Designing a nanobody against a NIPSNAP family protein

The target is a NIPSNAP family protein from Micrococcales: MITCVVHYTIDPTELDAFEKFAREWIRLVTKHGGTHHGYFLPAEGASDQAEALFSFESLAAYEAYRERFGVDPEFIEADLIRDRSGCVIRYDRTFMRPLMQ

The starting nanobody, numbered sequentially rather than by an antibody scheme: QVQLVESGGGLVQAGGSLRLSCAASGFTFPIESMGWYRQAPGKEREFVAAIKWSDGSAYYADSVKGRFTISRDNAKNTVYLQMNSLKPEDTAVYYCAVFVYDESDRLSFKRYWGQGTQVTVSS

The predicted pose of the binder on its target:
Amino acid sequence: MITCVVHYTIDPTELDAFEKFAREWIRLVTKHGGTHHGYFLPAEGASDQAEALFSFESLAAYEAYRERFGVDPEFIEADLIRDRSGCVIRYDRTFMRPLMQ
Amino acid sequence: QVQLVESGGGLVQAGGSLRLSCAASGFTFPIESMGWYRQAPGKEREFVAAIKWSDGSAYYADSVKGRFTISRDNAKNTVYLQMNSLKPEDTAVYYCAVFVYDESDRLSFKRYWGQGTQVTVSS
């Protein structure tokens, strides 16, 4: 089991677009064999930081999921929400070993 | 610098055909996929077709299935879109896109856009 942790810097004026993108991405991760642990949006403190966590059985399973991004219409439409609005300024991701109860 | 050169757009009567081409250059990392998108006046850009570079698998939006065919020439880094049985609702600027593996992160890739080519279908 491997967890992808995504750290977003977002445009606070485009938070509605970011939420729409995030809702679609949660559904798509789940549909394609992942477990999505949620998006975490600004509440108090920095207005431009967000997090997302989701897991796959392995990095190989993550690679299979990633290969859909350029060709699968649902992934493409979800990514276009981000592209058209500019809601994500930058992101990085780290793969971590989960320690769960 | 990544460059995409589209060609083949123009004016055609309904029921007619056009063939779009897009050549990609200016990168050293492998292409993951290439595709076509379109944007009609006053509408958002939408997906039309994509082709996976490794095996040539093709994917289409429902609105163009059976009428459009995407193909590739690996040696020329070029993607084609054969558009048949064109309808006035196909009128749009057609954009080429390429997904290229990211130098800094082999588990991701970047998408680059062409400038677009106008397709106008008259009734």

All structures and binding effects here are model predictions, not experimental findings.

Introduce Tyr59→Val in the binder's CDR2 and what you get is essentially no shift in predicted binding. Tyrosine rests against target Val71, and valine reaches both Val71 and Pro73. A small nonpolar group apparently serves this patch about as well as a ring. Tyr59 stays.

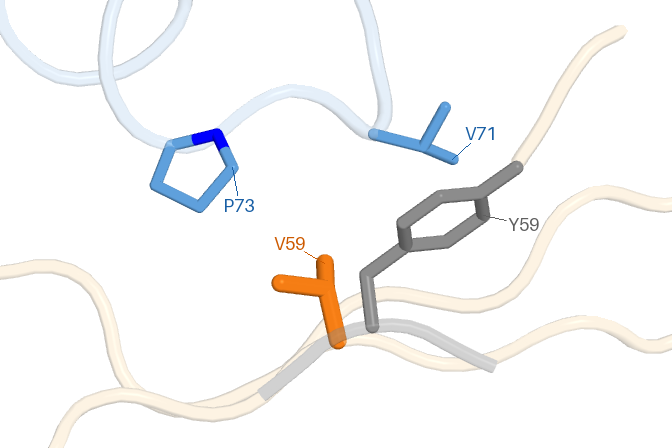
Tyr59→Val beside target Val71 and Pro73, with the old side chain gray, the new one orange and target residues blue. These views use one predicted model apiece and draw its polar contacts as dashes; the text goes by what most predictions agree on, which may be fewer bonds.

A CDR3 swap, Phe109→Lys, weakens predicted binding. The ring lies against target Arg66 and Phe69, whereas the lysine mutant cannot be placed reliably. Trading aromatic packing for a positive charge near an arginine is a plausible cause.

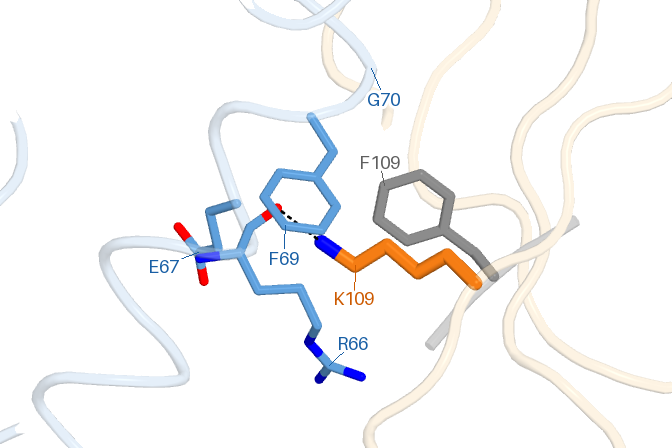
Phe109→Lys near target Arg66 and Phe69.

Ser33→Arg in CDR1 with Ile51→His in CDR2 likely disfavors complex formation, and strongly. Ser33 hydrogen-bonds to the backbone of target Gly70, while Ile51 only grazes Val71. The mutant has no dependable docking position. Crowding by arginine is possible, but the two effects cannot be separated.

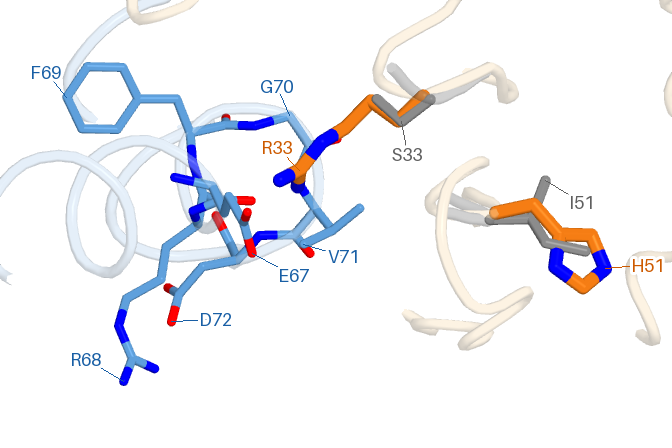
Ser33→Arg and Ile51→His, laid onto the earlier pose, near target Gly70 and Val71.

Modeling suggests that, upon Tyr59→Met, the binder loses affinity. Methionine touches target Val71 and Pro73, just as valine does, so the contacts do not explain the decline.

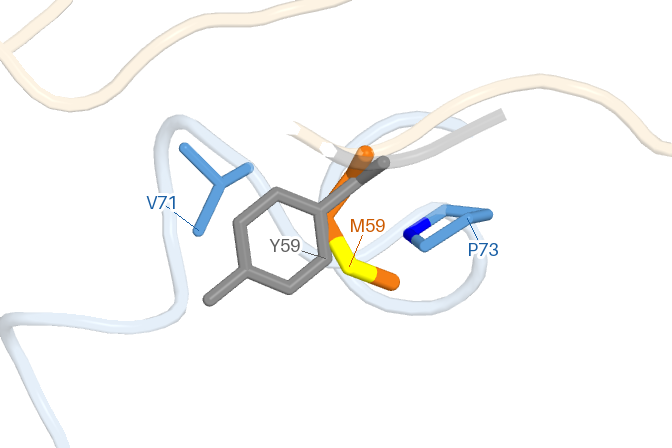
Tyr59→Met beside target Val71 and Pro73.

With Tyr59→Arg, the consequence is that predicted binding worsens. Arginine also adds Pro73 to tyrosine's contact with target Val71. Both methionine and arginine are long and flexible, so this patch may prefer a more rigid side chain.

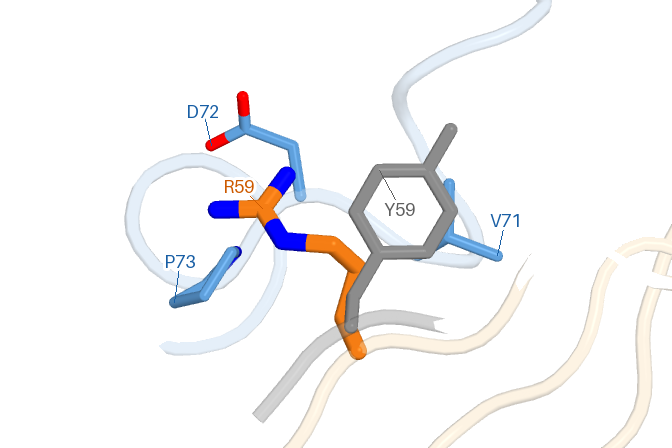
Tyr59→Arg beside target Val71, Asp72 and Pro73.

Ser33→His, placed in the best design so far, shifts predicted binding sharply for the worse. Serine's hydrogen bond to target Gly70 gives way to an uncertain complex. This swap acts alone, which suggests there is little room beside that backbone.

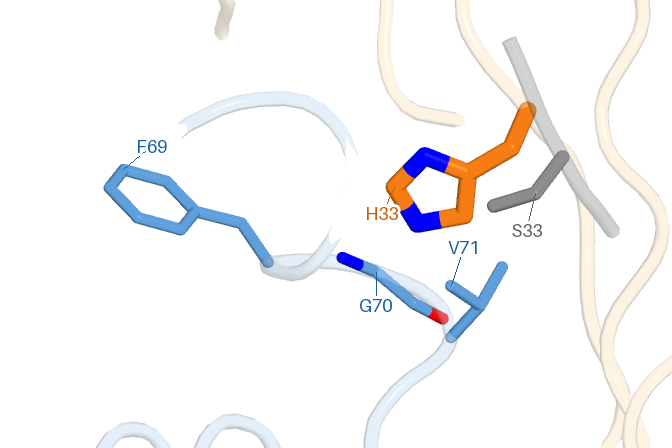
Ser33→His near target Phe69, Gly70 and Val71.

Introduce Lys52→Arg in CDR2 and Leu107→Phe in CDR3, and you get an improvement in predicted binding. Arg52 keeps lysine's packing on target Val71 but loses its salt bridge and backbone hydrogen bond with Glu67. Phe107 retains target Tyr62, Glu63 and Phe95 and adds Leu59, though the backbone hydrogen bonds to Arg66 and Arg93 go. The larger ring may fill this mostly hydrophobic patch better, but neither swap is tested alone. Both are carried forward.

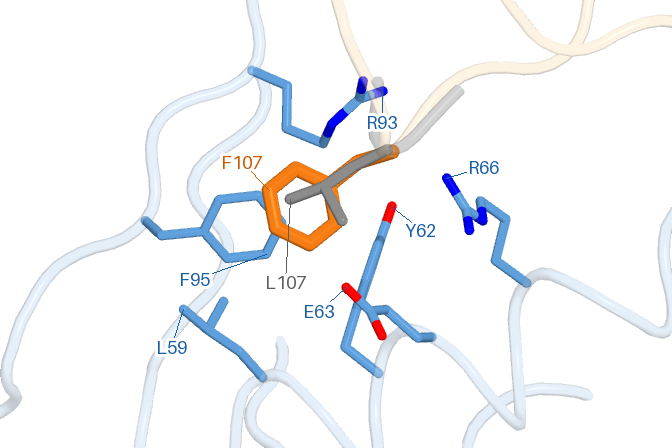
Leu107→Phe among target Leu59, Tyr62, Glu63 and Phe95.

A CDR1 and CDR3 pair, Glu32→Leu with Phe107→Tyr, leaves predicted binding about as it is. Position 32 only brushes the target around Glu67 either way, and tyrosine has the same packing partners as phenylalanine. Elsewhere, binder Arg111 gains packing on target Asp83, while binder Phe47 and Arg52 lose contacts with Glu77 and Val71, respectively. Neither swap is kept.

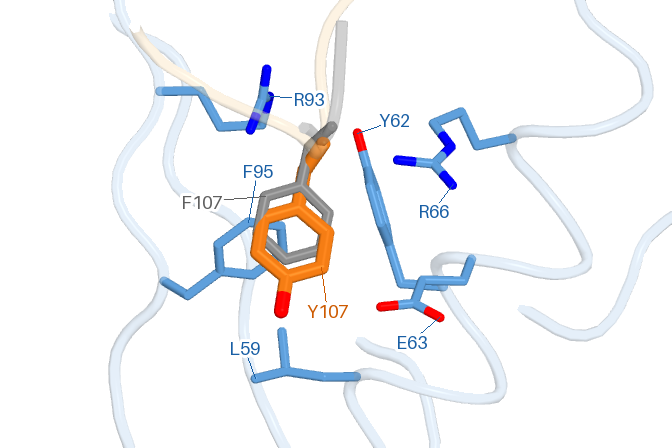
Phe107→Tyr among target Leu59, Tyr62, Glu63 and Phe95.

Ala50→Phe in CDR2 with Arg106→Asp in CDR3 likely disfavors complex formation by a wide margin. Ala50 sits against target Val71, and Arg106 forms a salt bridge with Glu63 and a backbone hydrogen bond to Arg66. No credible pose emerges for the mutant. Crowding at Val71 or repulsion from Glu63 could be responsible.

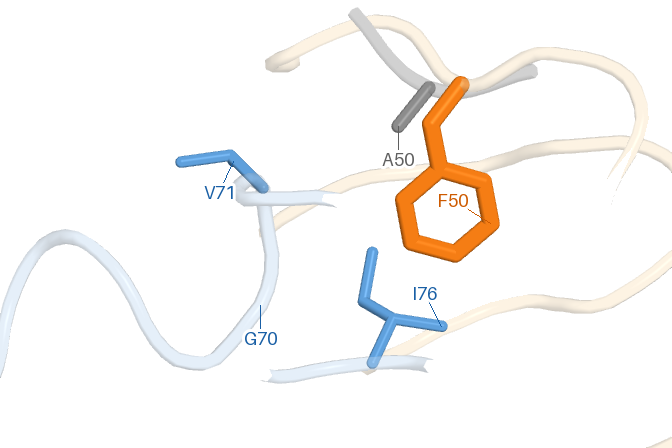
Ala50→Phe near target Gly70, Val71 and Ile76.

Modeling suggests that, upon Tyr101→Ile in CDR3, the binder gains affinity. Tyrosine leans on target Arg66, whereas isoleucine makes no persistent target contact. The contacts do not explain the gain, though a β-branched residue might shape the loop differently. Ile101 is kept.

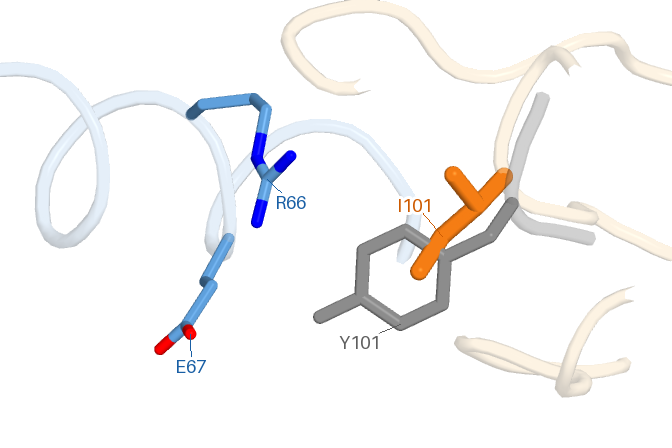
Tyr101→Ile near target Arg66 and Glu67.

For Ser33→Leu, predicted binding worsens greatly. Serine hydrogen-bonds to and rests on target Gly70, but leucine has no hydroxyl and only skims Gly70 and Val71. The framework contacts shift too: binder Tyr37 takes up a hydrogen bond to Gly70 and leaves Leu80, and binder Phe47 moves from Pro73 to Val71. The extra bulk appears to displace the binder.

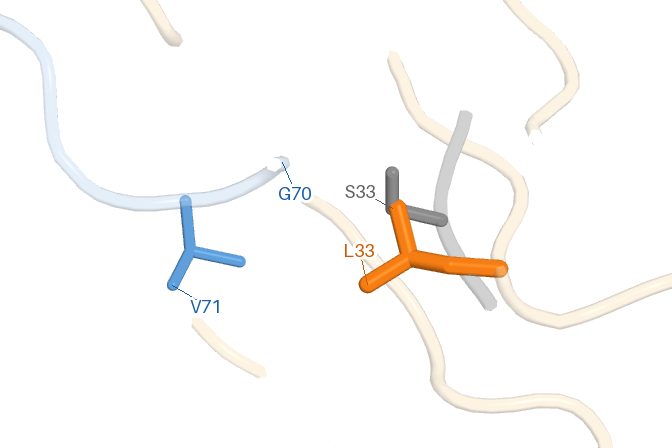
Ser33→Leu beside target Gly70 and Val71.

Ser108→Pro, placed in CDR3 of the best design so far, shifts predicted binding favorably. Serine hardly meets the target, while proline packs against Tyr91 on a target strand. Binder Glu103 replaces Asp105 as the salt-bridge partner of target Arg93, and binder Phe107 leaves Tyr62 and Phe95. Binder Phe99 gains target Phe69, and binder Arg52 hydrogen-bonds to the Glu67 backbone. Proline restricts backbone rotation and may hold the loop in a new arrangement along the strand. It is carried forward.

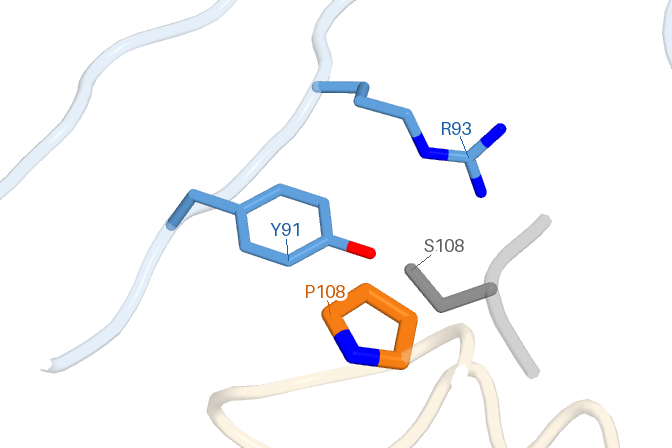
Ser108→Pro near target Tyr91 and Arg93, with the old binder laid onto the new pose.

Introduce Arg106→Pro, Phe109→Asn and Arg111→Tyr, all in CDR3, and you get better predicted binding. Arg106 by now lies near target Arg90, and proline removes that like-charge pairing while preserving a backbone-to-backbone hydrogen bond with Tyr91. Asn109 keeps its own backbone bond to Tyr91 and trades packing on Arg66, Phe69 and Arg93 for a hydrogen bond to Arg93. Tyr111 gives up arginine's bond to the Phe69 backbone and replaces the Asp79 salt bridge with a hydrogen bond and packing. Binder Ile101 also reaches target Phe69. Neutral polar groups may suit this charged surface, but the gain belongs to the set, and all three are kept.

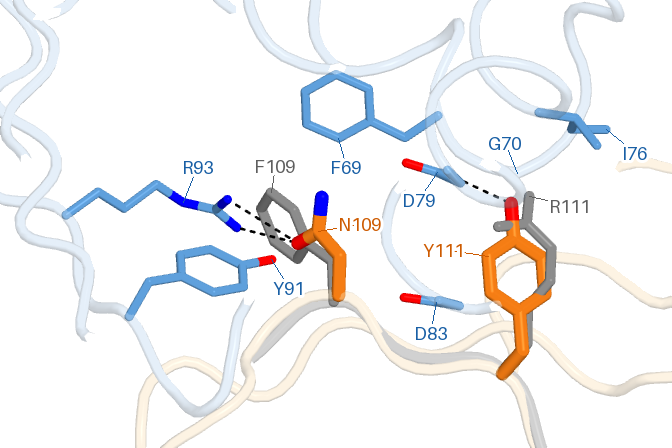
Phe109→Asn and Arg111→Tyr near target Phe69, Asp79, Tyr91 and Arg93.

Another CDR3 combination, Pro106→Thr with Asn109→Lys, weakens predicted binding. Both backbone bonds to target Tyr91 survive. Lysine gains packing on Phe69 and a salt bridge with Asp79, but loses the Arg93 hydrogen bond and approaches the positive Arg82. That repulsion, or the loss of proline's rigidity, may outweigh the new salt bridge.

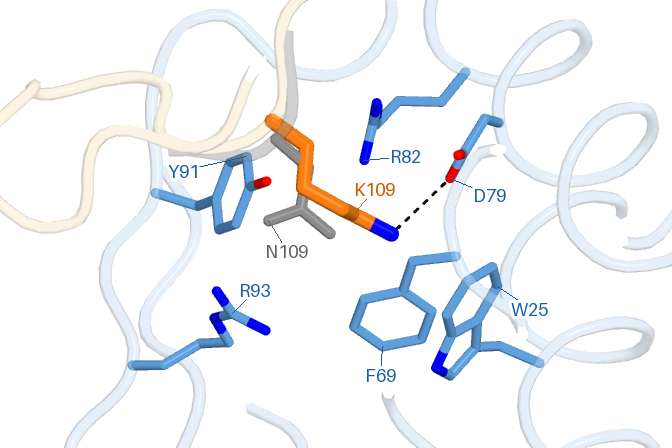
Asn109→Lys among target Phe69, Asp79, Arg82 and Arg93.

Ala50→Gly, Phe99→Gln and Glu103→His together likely disfavor complex formation severely. The original residues supply, respectively, packing on target Val71, packing on Phe69 and Gly70, and the Arg93 salt bridge. With a methyl group, a ring and a negative charge all removed, the mutant cannot be positioned with confidence, and no single swap can be blamed.

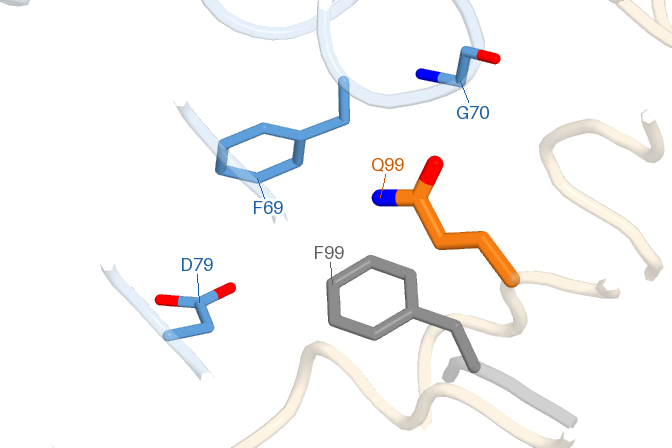
Phe99→Gln near target Phe69, Gly70 and Asp79.

Modeling suggests that, upon Ser33→Asn, Pro106→Leu and Phe107→Leu, the binder loses much affinity. Asn33 preserves the hydrogen bond to target Gly70 and adds packing there and on Val71. Leu106, however, loses the backbone bond to Tyr91. Phe107 now nestles among target Arg82, Val88, Ile89 and Tyr91, whereas Leu107 only grazes Tyr91. Binder Asn109 loses its hydrogen bonds as well. A loosened hold on the strand is a reasonable inference, though bulk at 33 may contribute.

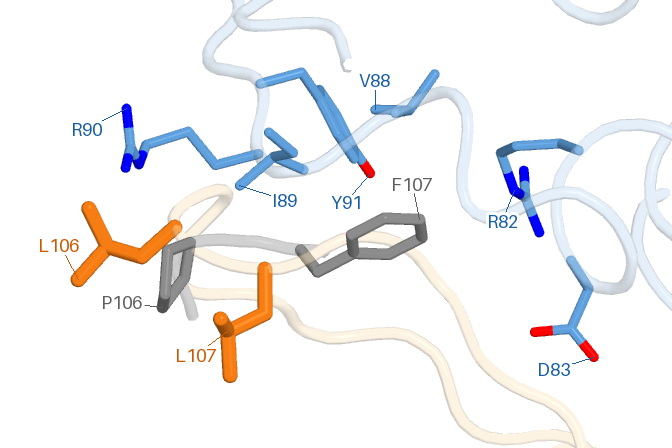
Phe107→Leu and Pro106→Leu near target Arg82, Val88, Ile89 and Tyr91.

With Pro108→Gly, predicted binding worsens dramatically. Proline's ring rests on target Tyr91, and the glycine mutant yields no trustworthy pose. As with serine here, the loop probably lacks both the packing and the stiffness that proline provides.

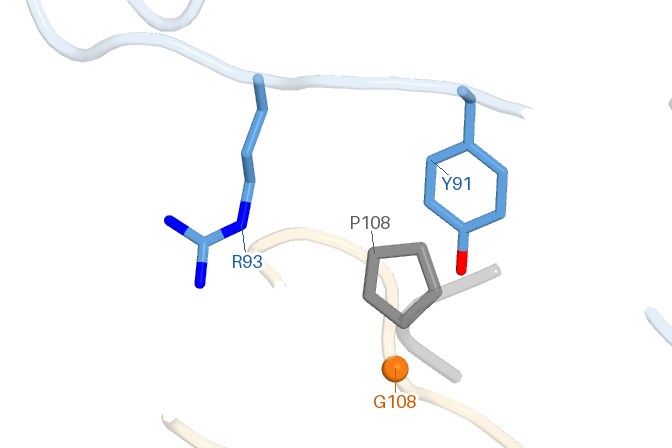
Pro108→Gly near target Tyr91 and Arg93.

Phe99→Tyr, Pro106→Tyr and Pro108→Val, placed in the best design so far, shift predicted binding far in the unfavorable direction. Tyr99 still covers target Phe69 and Gly70, but positions 106 and 108 both leave Tyr91 for Arg90. Binder Glu103 loses the Arg93 salt bridge, and binder Phe107 loses Arg82. Removing both prolines may let the loop slip, although the added hydroxyl at 99 cannot be ruled out.

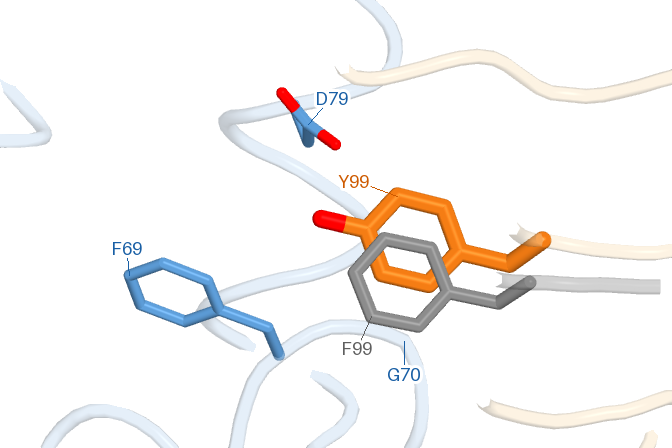
Phe99→Tyr near target Phe69, Gly70 and Asp79.

Introduce Tyr111→Met and what you get is a steep decline in predicted binding. Tyrosine both hydrogen-bonds to and packs against target Asp79, while the mutant's placement is uncertain. Tyrosine and the earlier arginine can each donate a hydrogen bond to a carboxylate, which methionine's side chain cannot, and this may explain the loss.

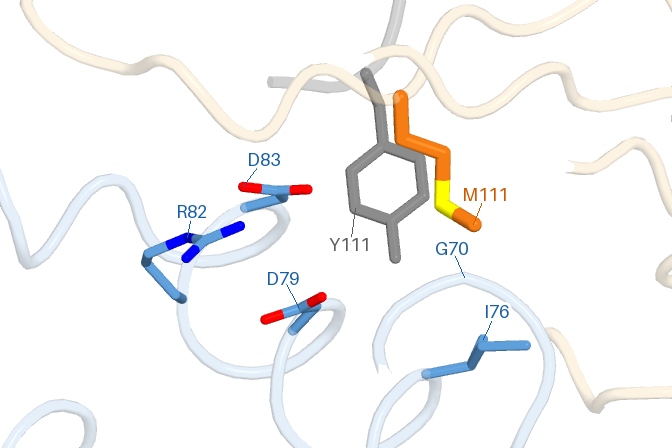
Tyr111→Met near target Ile76, Asp79 and Asp83.

The best design overall carries Lys52→Arg, Tyr101→Ile, Arg106→Pro, Leu107→Phe, Ser108→Pro, Phe109→Asn and Arg111→Tyr. It is predicted to bind far better than the start, with a confidently modeled interface.

Its sequence is: QVQLVESGGGLVQAGGSLRLSCAASGFTFPIESMGWYRQAPGKEREFVAAIRWSDGSAYYADSVKGRFTISRDNAKNTVYLQMNSLKPEDTAVYYCAVFVIDESDPFPNKYYWGQGTQVTVSS

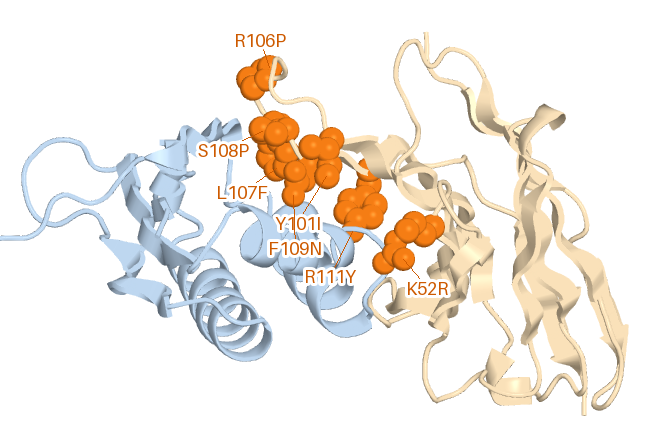
The final complex, with the target pale blue, the binder pale orange and side chains that differ from the start as orange spheres.

The predictions favor a stiff CDR3 lying along the target strand at Tyr91. Binder Pro106 and Asn109 hydrogen-bond to that residue through their backbones, Pro108 packs on it, and an aromatic ring at 107 fits among Arg82, Val88, Ile89 and Tyr91. Target Arg93 is met by an acid at binder position 103 and a neutral amide at 109, and target Asp79 by a hydrogen-bond donor at 111, with tyrosine in the best design.

At the target loop from Phe69 to Val71, the predictions favor a small serine at binder position 33, alanine at 50, tyrosine or valine at 59, and nonpolar packing from Phe99 and Ile101. The binder's unchanged Tyr37, Phe47 and Trp113 cover target Pro73, Ile76 and Leu80, and its Glu44 pairs with Arg84. The changes to avoid, on these predictions, are bulk at 33, long flexible side chains at 59, lysine at 109, methionine at 111 and loss of the CDR3 prolines, above all Pro108.